Engineer: The target is an RNase H family protein from Eubacterium callanderi.

Target sequence: MFQIGKKEKSLNEIIEAEEQRVLSFNNYCATAFVDGSYLPELPGYYGLGAVLLTHKGSYCYSALKYIQTVTRYGSMIAEFLAVNALLQECVRQNIKVLSVFYDCEGIRHYLIERNKTSDQCMSKLVEEFVELTDKISVHFFKIAGHSGHFGNVRADKCAKEAFAVPASGWKSIGDHEAQKCLSTLPKNLKKLSSIQVFI

Starting design, a 79-residue minibinder: MTAEEIFEKIKKIAENPTDDTKKDLKKIKKLIKEYAKDSSKEEIQELKEKLNNLIFATTDRKARRLLLKADAYLVKFLQ

Here is the predicted structure of the unmutated complex.
């Protein structure tokens, strides 16, 4: 099916227009990886990491967050913070459907399955997550933490670097790195667990 | 000593690192211990807020790591 607006287009131009139509159809879809980092010797500090791959560009996120609270779930809080920061950016970019690759069981237990927690910090983060999913549909895909998927490795690096370098916010990554994130995804995505959250 | 006065002393040490980071950290810990000895939890919390703000603003890797370790020590006096 070709979009014929001008009669002088070459076959290559027609094929390229069809590819651009498909890419434009994906403009509201993105792929991301998240990770959190927590050091028990630094209570209240959370390293946030993410990789976001979109049609317009690809980005990494590294940020240090401080929340004065007492908790046993530091690494899980760091990951939930990273998820919410990712969703906030996706909403800002007008992304409607997001595929998120993760390795933390807490995401499945508390964000996907909605099991309750008595931890006040986690409860607030879950509430924020739920509010954000009113604006964006999120599909979670669990990956093994030691699987070597480049996007997961990059997100982990970003989370850990937040403690060493004040690199806050989203920064562009090169096309080679973005392509590597995609090419190392599991070949059989249909067998990964995913739960679609519709708004 | 006020929270502002001790904060400025800690800041100077972090911004002027020596070759011996363990010694630099010991100086900061001594300042925190002496300050906390005669301070309320509210005064210690005031210093902590100033230290947190500095940590987020610090661009130097060595200074940032030193300040994070100082903050972890300060938290012990809030427990």
């Amino acid at each position: 099916m070709f979009q014929i607006g001008k009669k002088e287009k070459s076959l290559n131009e027609i094929i390229e227009a069809e590819e651009q139509r498909v890419l434009s159809f994906n403009n509201y879809c993105a792929t991301a990886f998240v990770d959190g980092s927590y050091l028990p010797e630094l209570p209240g500090y959370y390293g946030l990491g993410a990789v976001l791959l979109t049609h317009k560009g690809s980005y990494c996120y590294s940020a240090l967050k401080y929340i004065q609270t007492v908790t046993r779930y530091g690494s899980m809080i760091a990951e939930f913070l990273a998820v919410n920061a990712l969703l906030q950016e996706c909403v800002r970019q007008n992304i409607k459907v997001l595929s998120v690759f993760y390795d933390c069981e807490g995401i499945r237990h508390y964000l996907i399955e909605r099991n309750k927690t008595s931890d006040q910090c986690m409860s607030k983060l879950v509430e924020e997550f739920v509010e954000l999913t009113d604006k964006i549909s999120v599909h979670f895909f669990k990956i093994a933490g030691h699987s070597g998927h480049f996007g997961n490795v990059r997100a982990d690096k970003c989370a850990k670097e937040a403690f060493a370098v004040p690199a806050s916010g989203w920064k562009s990554i090169g096309d080679h790195e973005a392509q590597k994130c995609l090419s190392t995804l599991p070949k059989n995505l249909k067998k990964l667990s995913s739960i679609q959250v519709f708004i | 000593m006020t929270a502002e006065e001790i904060f400025e002393k800690i800041k100077k040490i972090a911004e002027n690192p020596t070759d011996d980071t363990k010694k630099d950290l010991k100086k900061i810990k001594k300042l925190i211990k002496e300050y906390a000895k005669d301070s309320s939890k509210e005064e210690i919390q005031e210093l902590k807020e100033k230290l947190n703000n500095l940590i987020f603003a610090t661009t130097d890797r060595k200074a940032r790591r030193l300040l994070l370790k100082a903050d972890a020590y300060l938290v012990k006096f809030l427990q």

Analyst: Every structure here is computed, and each verdict on binding is drawn from those models, with nothing measured.

Engineer: What does R61L do in the binder's fourth helix?

Analyst: It is predicted to impair binding. Leucine replaces a long, positively charged side chain with a shorter, oily one. Neither this design nor the starting one docks reliably in the models, so there are no trustworthy contacts to explain the difference. The starting sequence remains the working design.

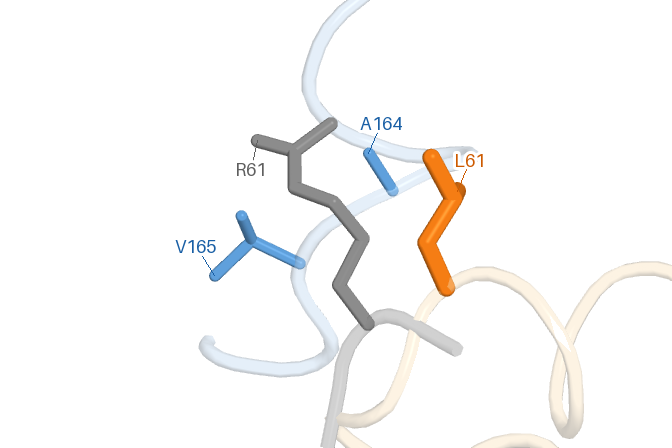
R61L on the binder beside target A164 and V165, with the old side chain gray, the new one orange and the target's residues blue. The close-ups each come from a single predicted structure, whose polar contacts are dashed; the text goes by what most predictions agree on, which may be fewer bonds.

Engineer: How about K48A, in the binder's third helix?

Analyst: Predicted affinity decreases. Alanine suits a helix, but it gives up lysine's reach, charge and ability to donate hydrogen bonds. With the binder's placement still uncertain, I can't say which loss matters, and K48 stays.

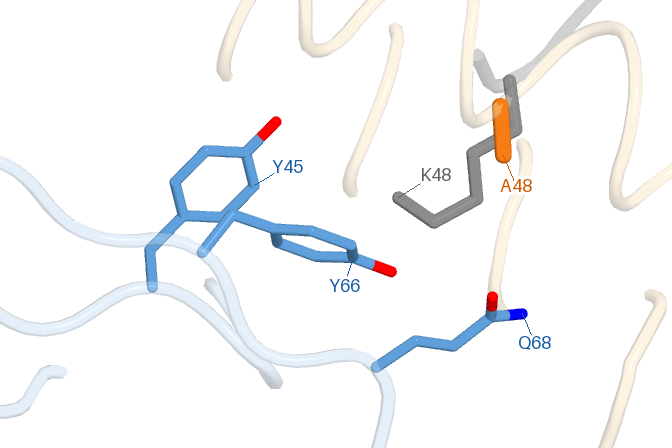
The binder's K48A mutation, shown with target Y45, Y66 and Q68.

Engineer: And K48L at the same position?

Analyst: That is predicted to be harmful too, so it is dropped. Leucine keeps more hydrocarbon than alanine, but both lack the charged tip. This may mean that the tip is useful, although no dependable contacts back that up.

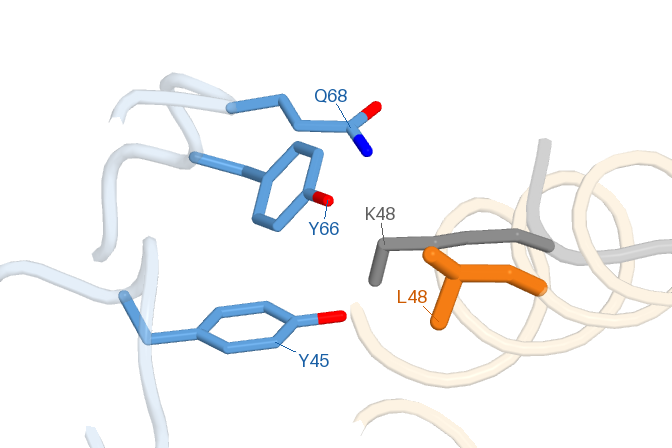
K48L on the binder, with target Y45, Y66 and Q68.

Engineer: What happens with R64K in the binder's fourth helix?

Analyst: The modelled interface deteriorates, and the mutation is left out. Lysine preserves the positive charge while replacing arginine's broad, flat guanidinium group with a compact amine. Charge alone apparently doesn't make them interchangeable here, but the docking is too uncertain to show why.

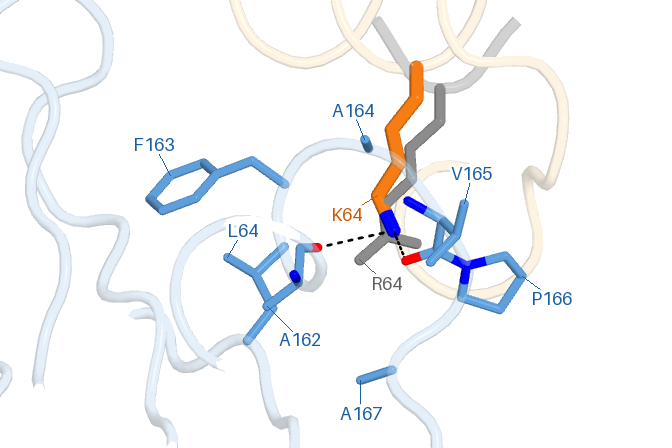
The binder's R64K mutation beside target L64 and the stretch from A162 to A167.

Engineer: Take I55L and F56L together, neighbors in the binder's third helix.

Analyst: The pair is predicted to diminish binding and is set aside. One mutation moves a side chain's branch point away from the backbone, while the other removes an aromatic ring. They arrive together in an unreliable model, so neither can be blamed individually.

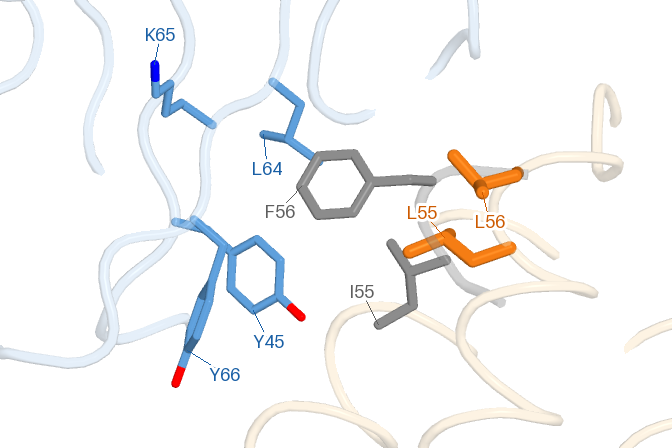
I55L and F56L on the binder, with target Y45, L64, K65 and Y66.

Engineer: What about combining K48L with R64V?

Analyst: Predicted affinity falls below that of the working design, so neither is kept. The binder loses positive charge from both its third and fourth helices, and still has no settled position. Since K48L is already unfavorable alone, this says little about valine at binder position 64.

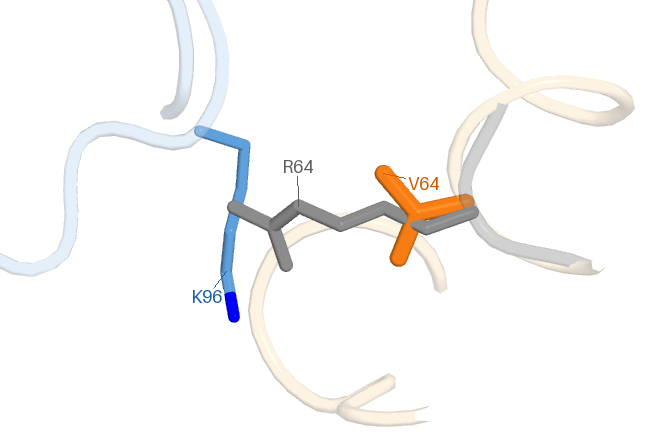
The binder's R64V mutation near target K96, with the old binder superimposed on the new pose.

Engineer: How does I55F fare in the binder's third helix?

Analyst: It is predicted to impair binding, and we keep isoleucine. Phenylalanine is also hydrophobic, but its rigid ring needs more room. Crowding is one possibility, though the models don't place the binder well enough to confirm it.

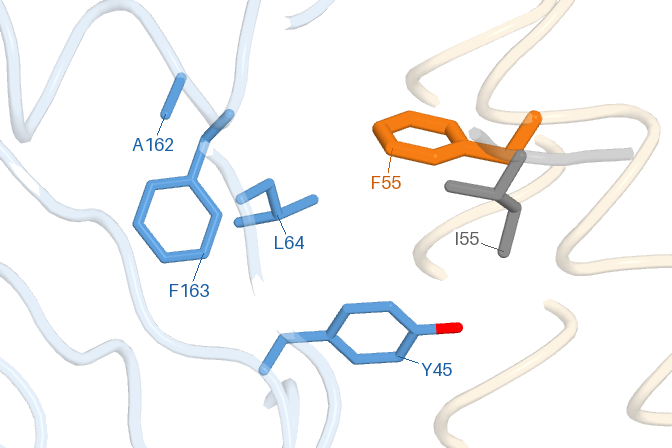
I55F on the binder, shown with target Y45, L64, A162 and F163.

Engineer: And I55R?

Analyst: The modelled interface deteriorates with that as well, leaving the working design unchanged. Arginine puts length and charge where a compact hydrophobic group was. Burying a charge without a partner is generally costly, but I have no reliable contacts to tell whether that happens here.

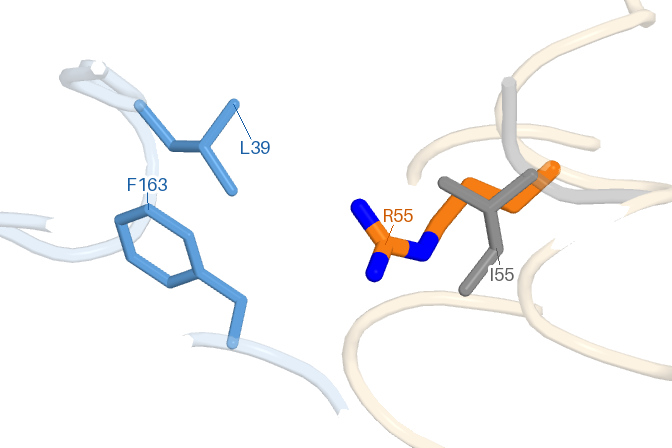
The binder's I55R mutation with target L39 and F163, the old binder overlaid on the new pose.

Engineer: Back in the binder's fourth helix, what does R61H do?

Analyst: It is predicted to be harmful and isn't adopted. Histidine can form hydrogen bonds, but it is shorter than arginine and mostly uncharged at neutral pH. The binder's location remains doubtful, so the cause is open.

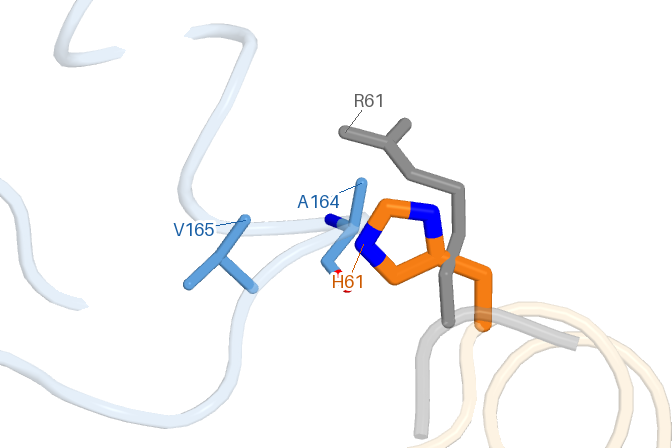
R61H on the binder, next to target A164 and V165.

Engineer: What about L68V, further along that helix?

Analyst: Predicted affinity decreases, so leucine stays. Valine has less reach, and its branch next to the backbone makes it less comfortable in a helix. Either could matter, but neither design gives a dependable picture of the interface.

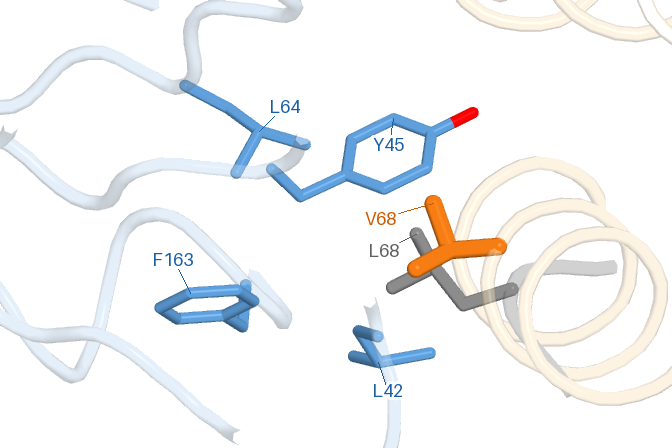
The binder's L68V mutation among target L42, Y45, L64 and F163.

Engineer: How does the binder respond to R61D?

Analyst: Reversing the charge is predicted to diminish binding, and we retain R61. Leucine, histidine and aspartate all fall short of arginine, which suggests a preference for length or positive charge. Without credible docking, that is only an inference.

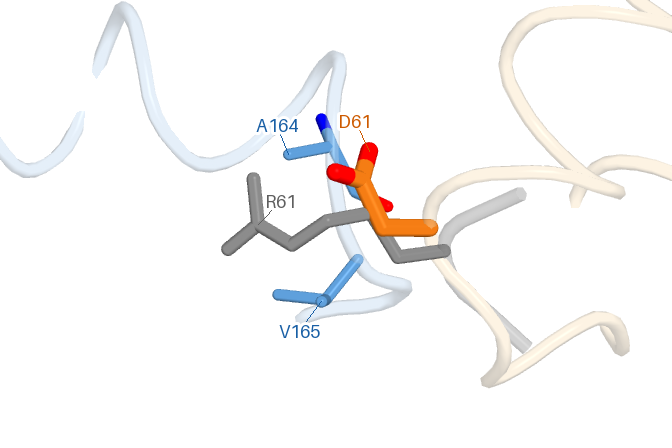
R61D on the binder, shown with target A164 and V165.

Engineer: What does I55V do in the binder's third helix?

Analyst: The modelled interface improves greatly, and this becomes the working design. Where the isoleucine version has no reliable placement, the binder now docks with V55 against the ring of target Y45, a strand residue.

Valine is just one carbon smaller. Since phenylalanine and arginine both do worse than isoleucine, as does leucine alongside F56L, I infer that space is tight and a small hydrophobic group lets the helix settle against the target. That contact alone doesn't explain so large a gain.

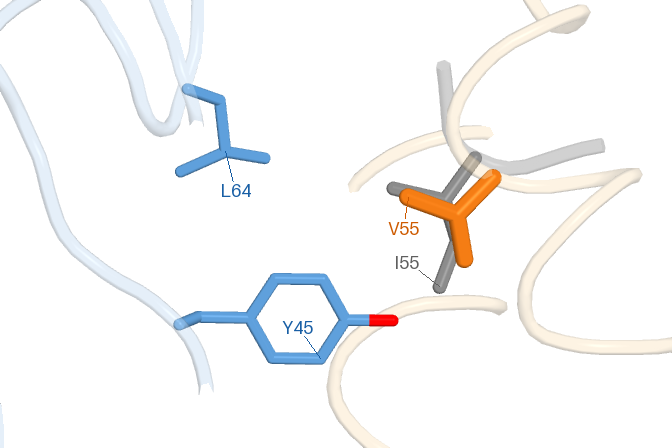
The binder's I55V mutation beside target Y45 and L64.

Engineer: With V55 in place, what about T59Y, in the loop between the binder's third and fourth helices?

Analyst: It is predicted to impair binding, so it isn't carried into the working design. Threonine rests against target P166, and so does tyrosine. Aromatic rings often sit well on proline, but the larger side chain finds no new partner, and the contacts don't account for the decline.

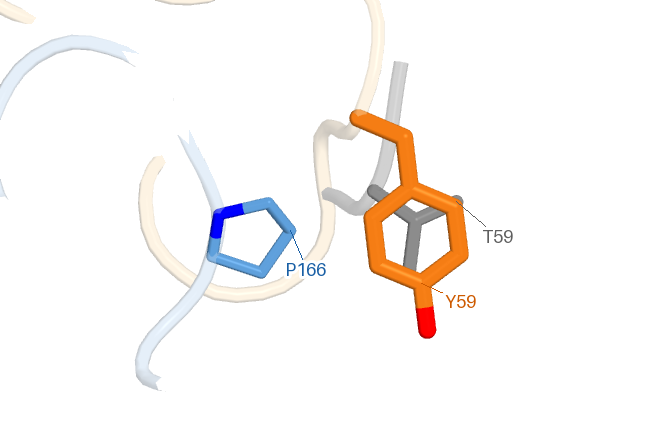
T59Y in the binder's loop, with target P166.

Engineer: And L68M, in the binder's fourth helix?

Analyst: That is predicted to boost binding, and it joins V55 in the working design. Leucine touches target Y45 and F163. Methionine keeps those contacts and also reaches target L42 and L64, while elsewhere binder K48 comes to lie against target Q68.

A longer, flexible side chain plausibly fills this hydrophobic patch more completely. That fits the poorer result for the shorter valine, although that mutation was made in the starting sequence.

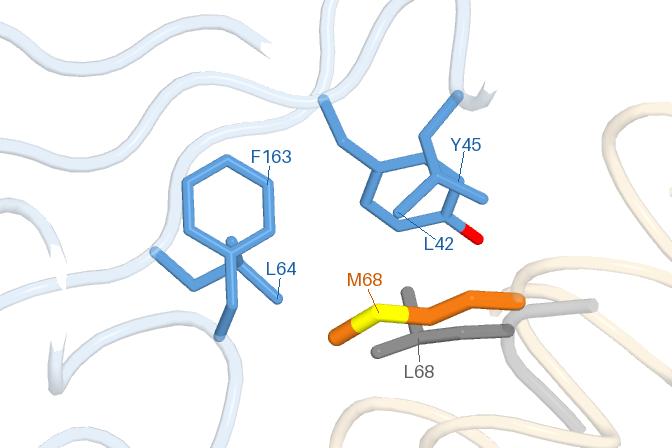
The binder's L68M mutation, surrounded by target L42, Y45, L64 and F163.

Engineer: What happens if T59Y is paired with V75L, in the binder's fourth helix?

Analyst: Predicted affinity increases, and both mutations enter the working design. Binder position 59 meets target P166 before and after. Binder V75 only grazes target Y66, whereas L75 nestles against P43, Q68 and V70 in the target's loops.

Leucine's extra reach is a plausible explanation, especially as T59Y alone is unfavorable. However, V75L never appears alone, and the solo T59Y design lacks M68, so the gain belongs to the pair.

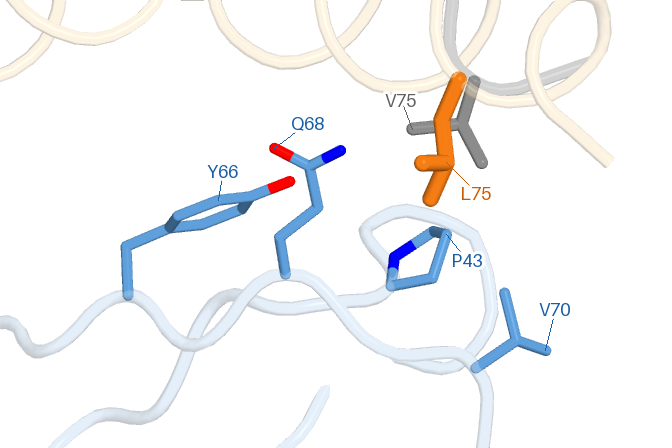
V75L on the binder, with target P43, Y66, Q68 and V70.

Engineer: What does R64F do in the binder's fourth helix?

Analyst: It is predicted to be harmless, with about the same outcome, so the working design keeps R64. Arginine hydrogen-bonds to the backbone of target A162, F163 and V165, and lies along V165 and P166. Phenylalanine cannot make those bonds, but its ring contacts target L64, F163, A164, V165 and P166.

Meanwhile, binder R61 loses touch with target A164, and binder R65 with target L42. The wider nonpolar contact seems to offset these losses. Arginine and phenylalanine both end in a flat group, which lysine and valine lack, so shape may matter here.

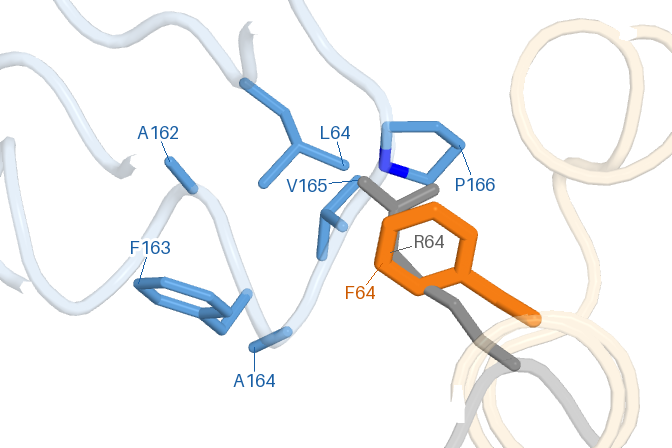
The binder's R64F mutation against target L64 and the stretch from A162 to P166.

Engineer: Which design comes out best overall?

Analyst: The one carrying I55V, T59Y, L68M and V75L. Its predicted binding is far better than the starting design's, and its interface is modelled with confidence.

Final sequence: MTAEEIFEKIKKIAENPTDDTKKDLKKIKKLIKEYAKDSSKEEIQELKEKLNNLVFATYDRKARRLLMKADAYLLKFLQ

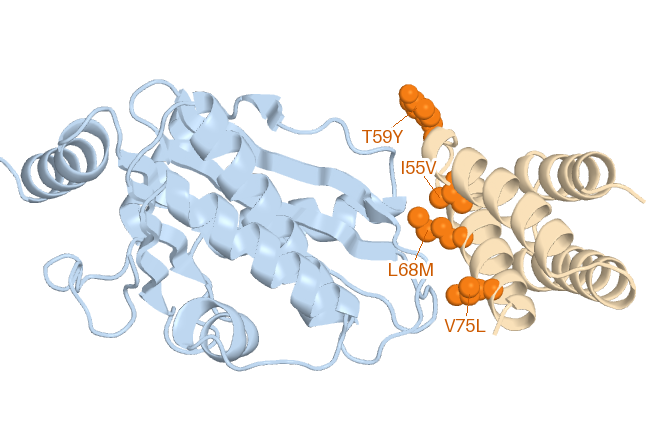
The whole final complex, with the target pale blue, the binder pale orange and the side chains that differ from the start as orange spheres.

Engineer: So what does this target want from a binder?

Analyst: The predictions favor hydrophobic side chains of carefully matched size around target Y45. That means a small valine at binder position 55 and a flexible methionine at 68, extending to target L42, L64 and F163. Binder F56 lies across target Y45, L64, K65 and Y66, while binder A72 and L75 cover the loop around target P43. L75 and Y59, which meets target P166, are supported only as a pair.

Polar groups complete the modelled interface. Binder N52 and D71 hydrogen-bond to target Y45, binder K48 to target Y66, and binder Q45 to target Q68. Binder R64 engages the target backbone around F163, though phenylalanine does about as well there, and binder R61 and R65 lean on target A164 and L42 respectively.

On the binder, the predictions argue against bulk or charge at 55, shortening 68, removing the positive side chains at 48 and 61, and substituting lysine at 64. Those warnings come from designs with uncertain docking, so they are less secure than the preference for a close, well-filled fit around the target's Y45.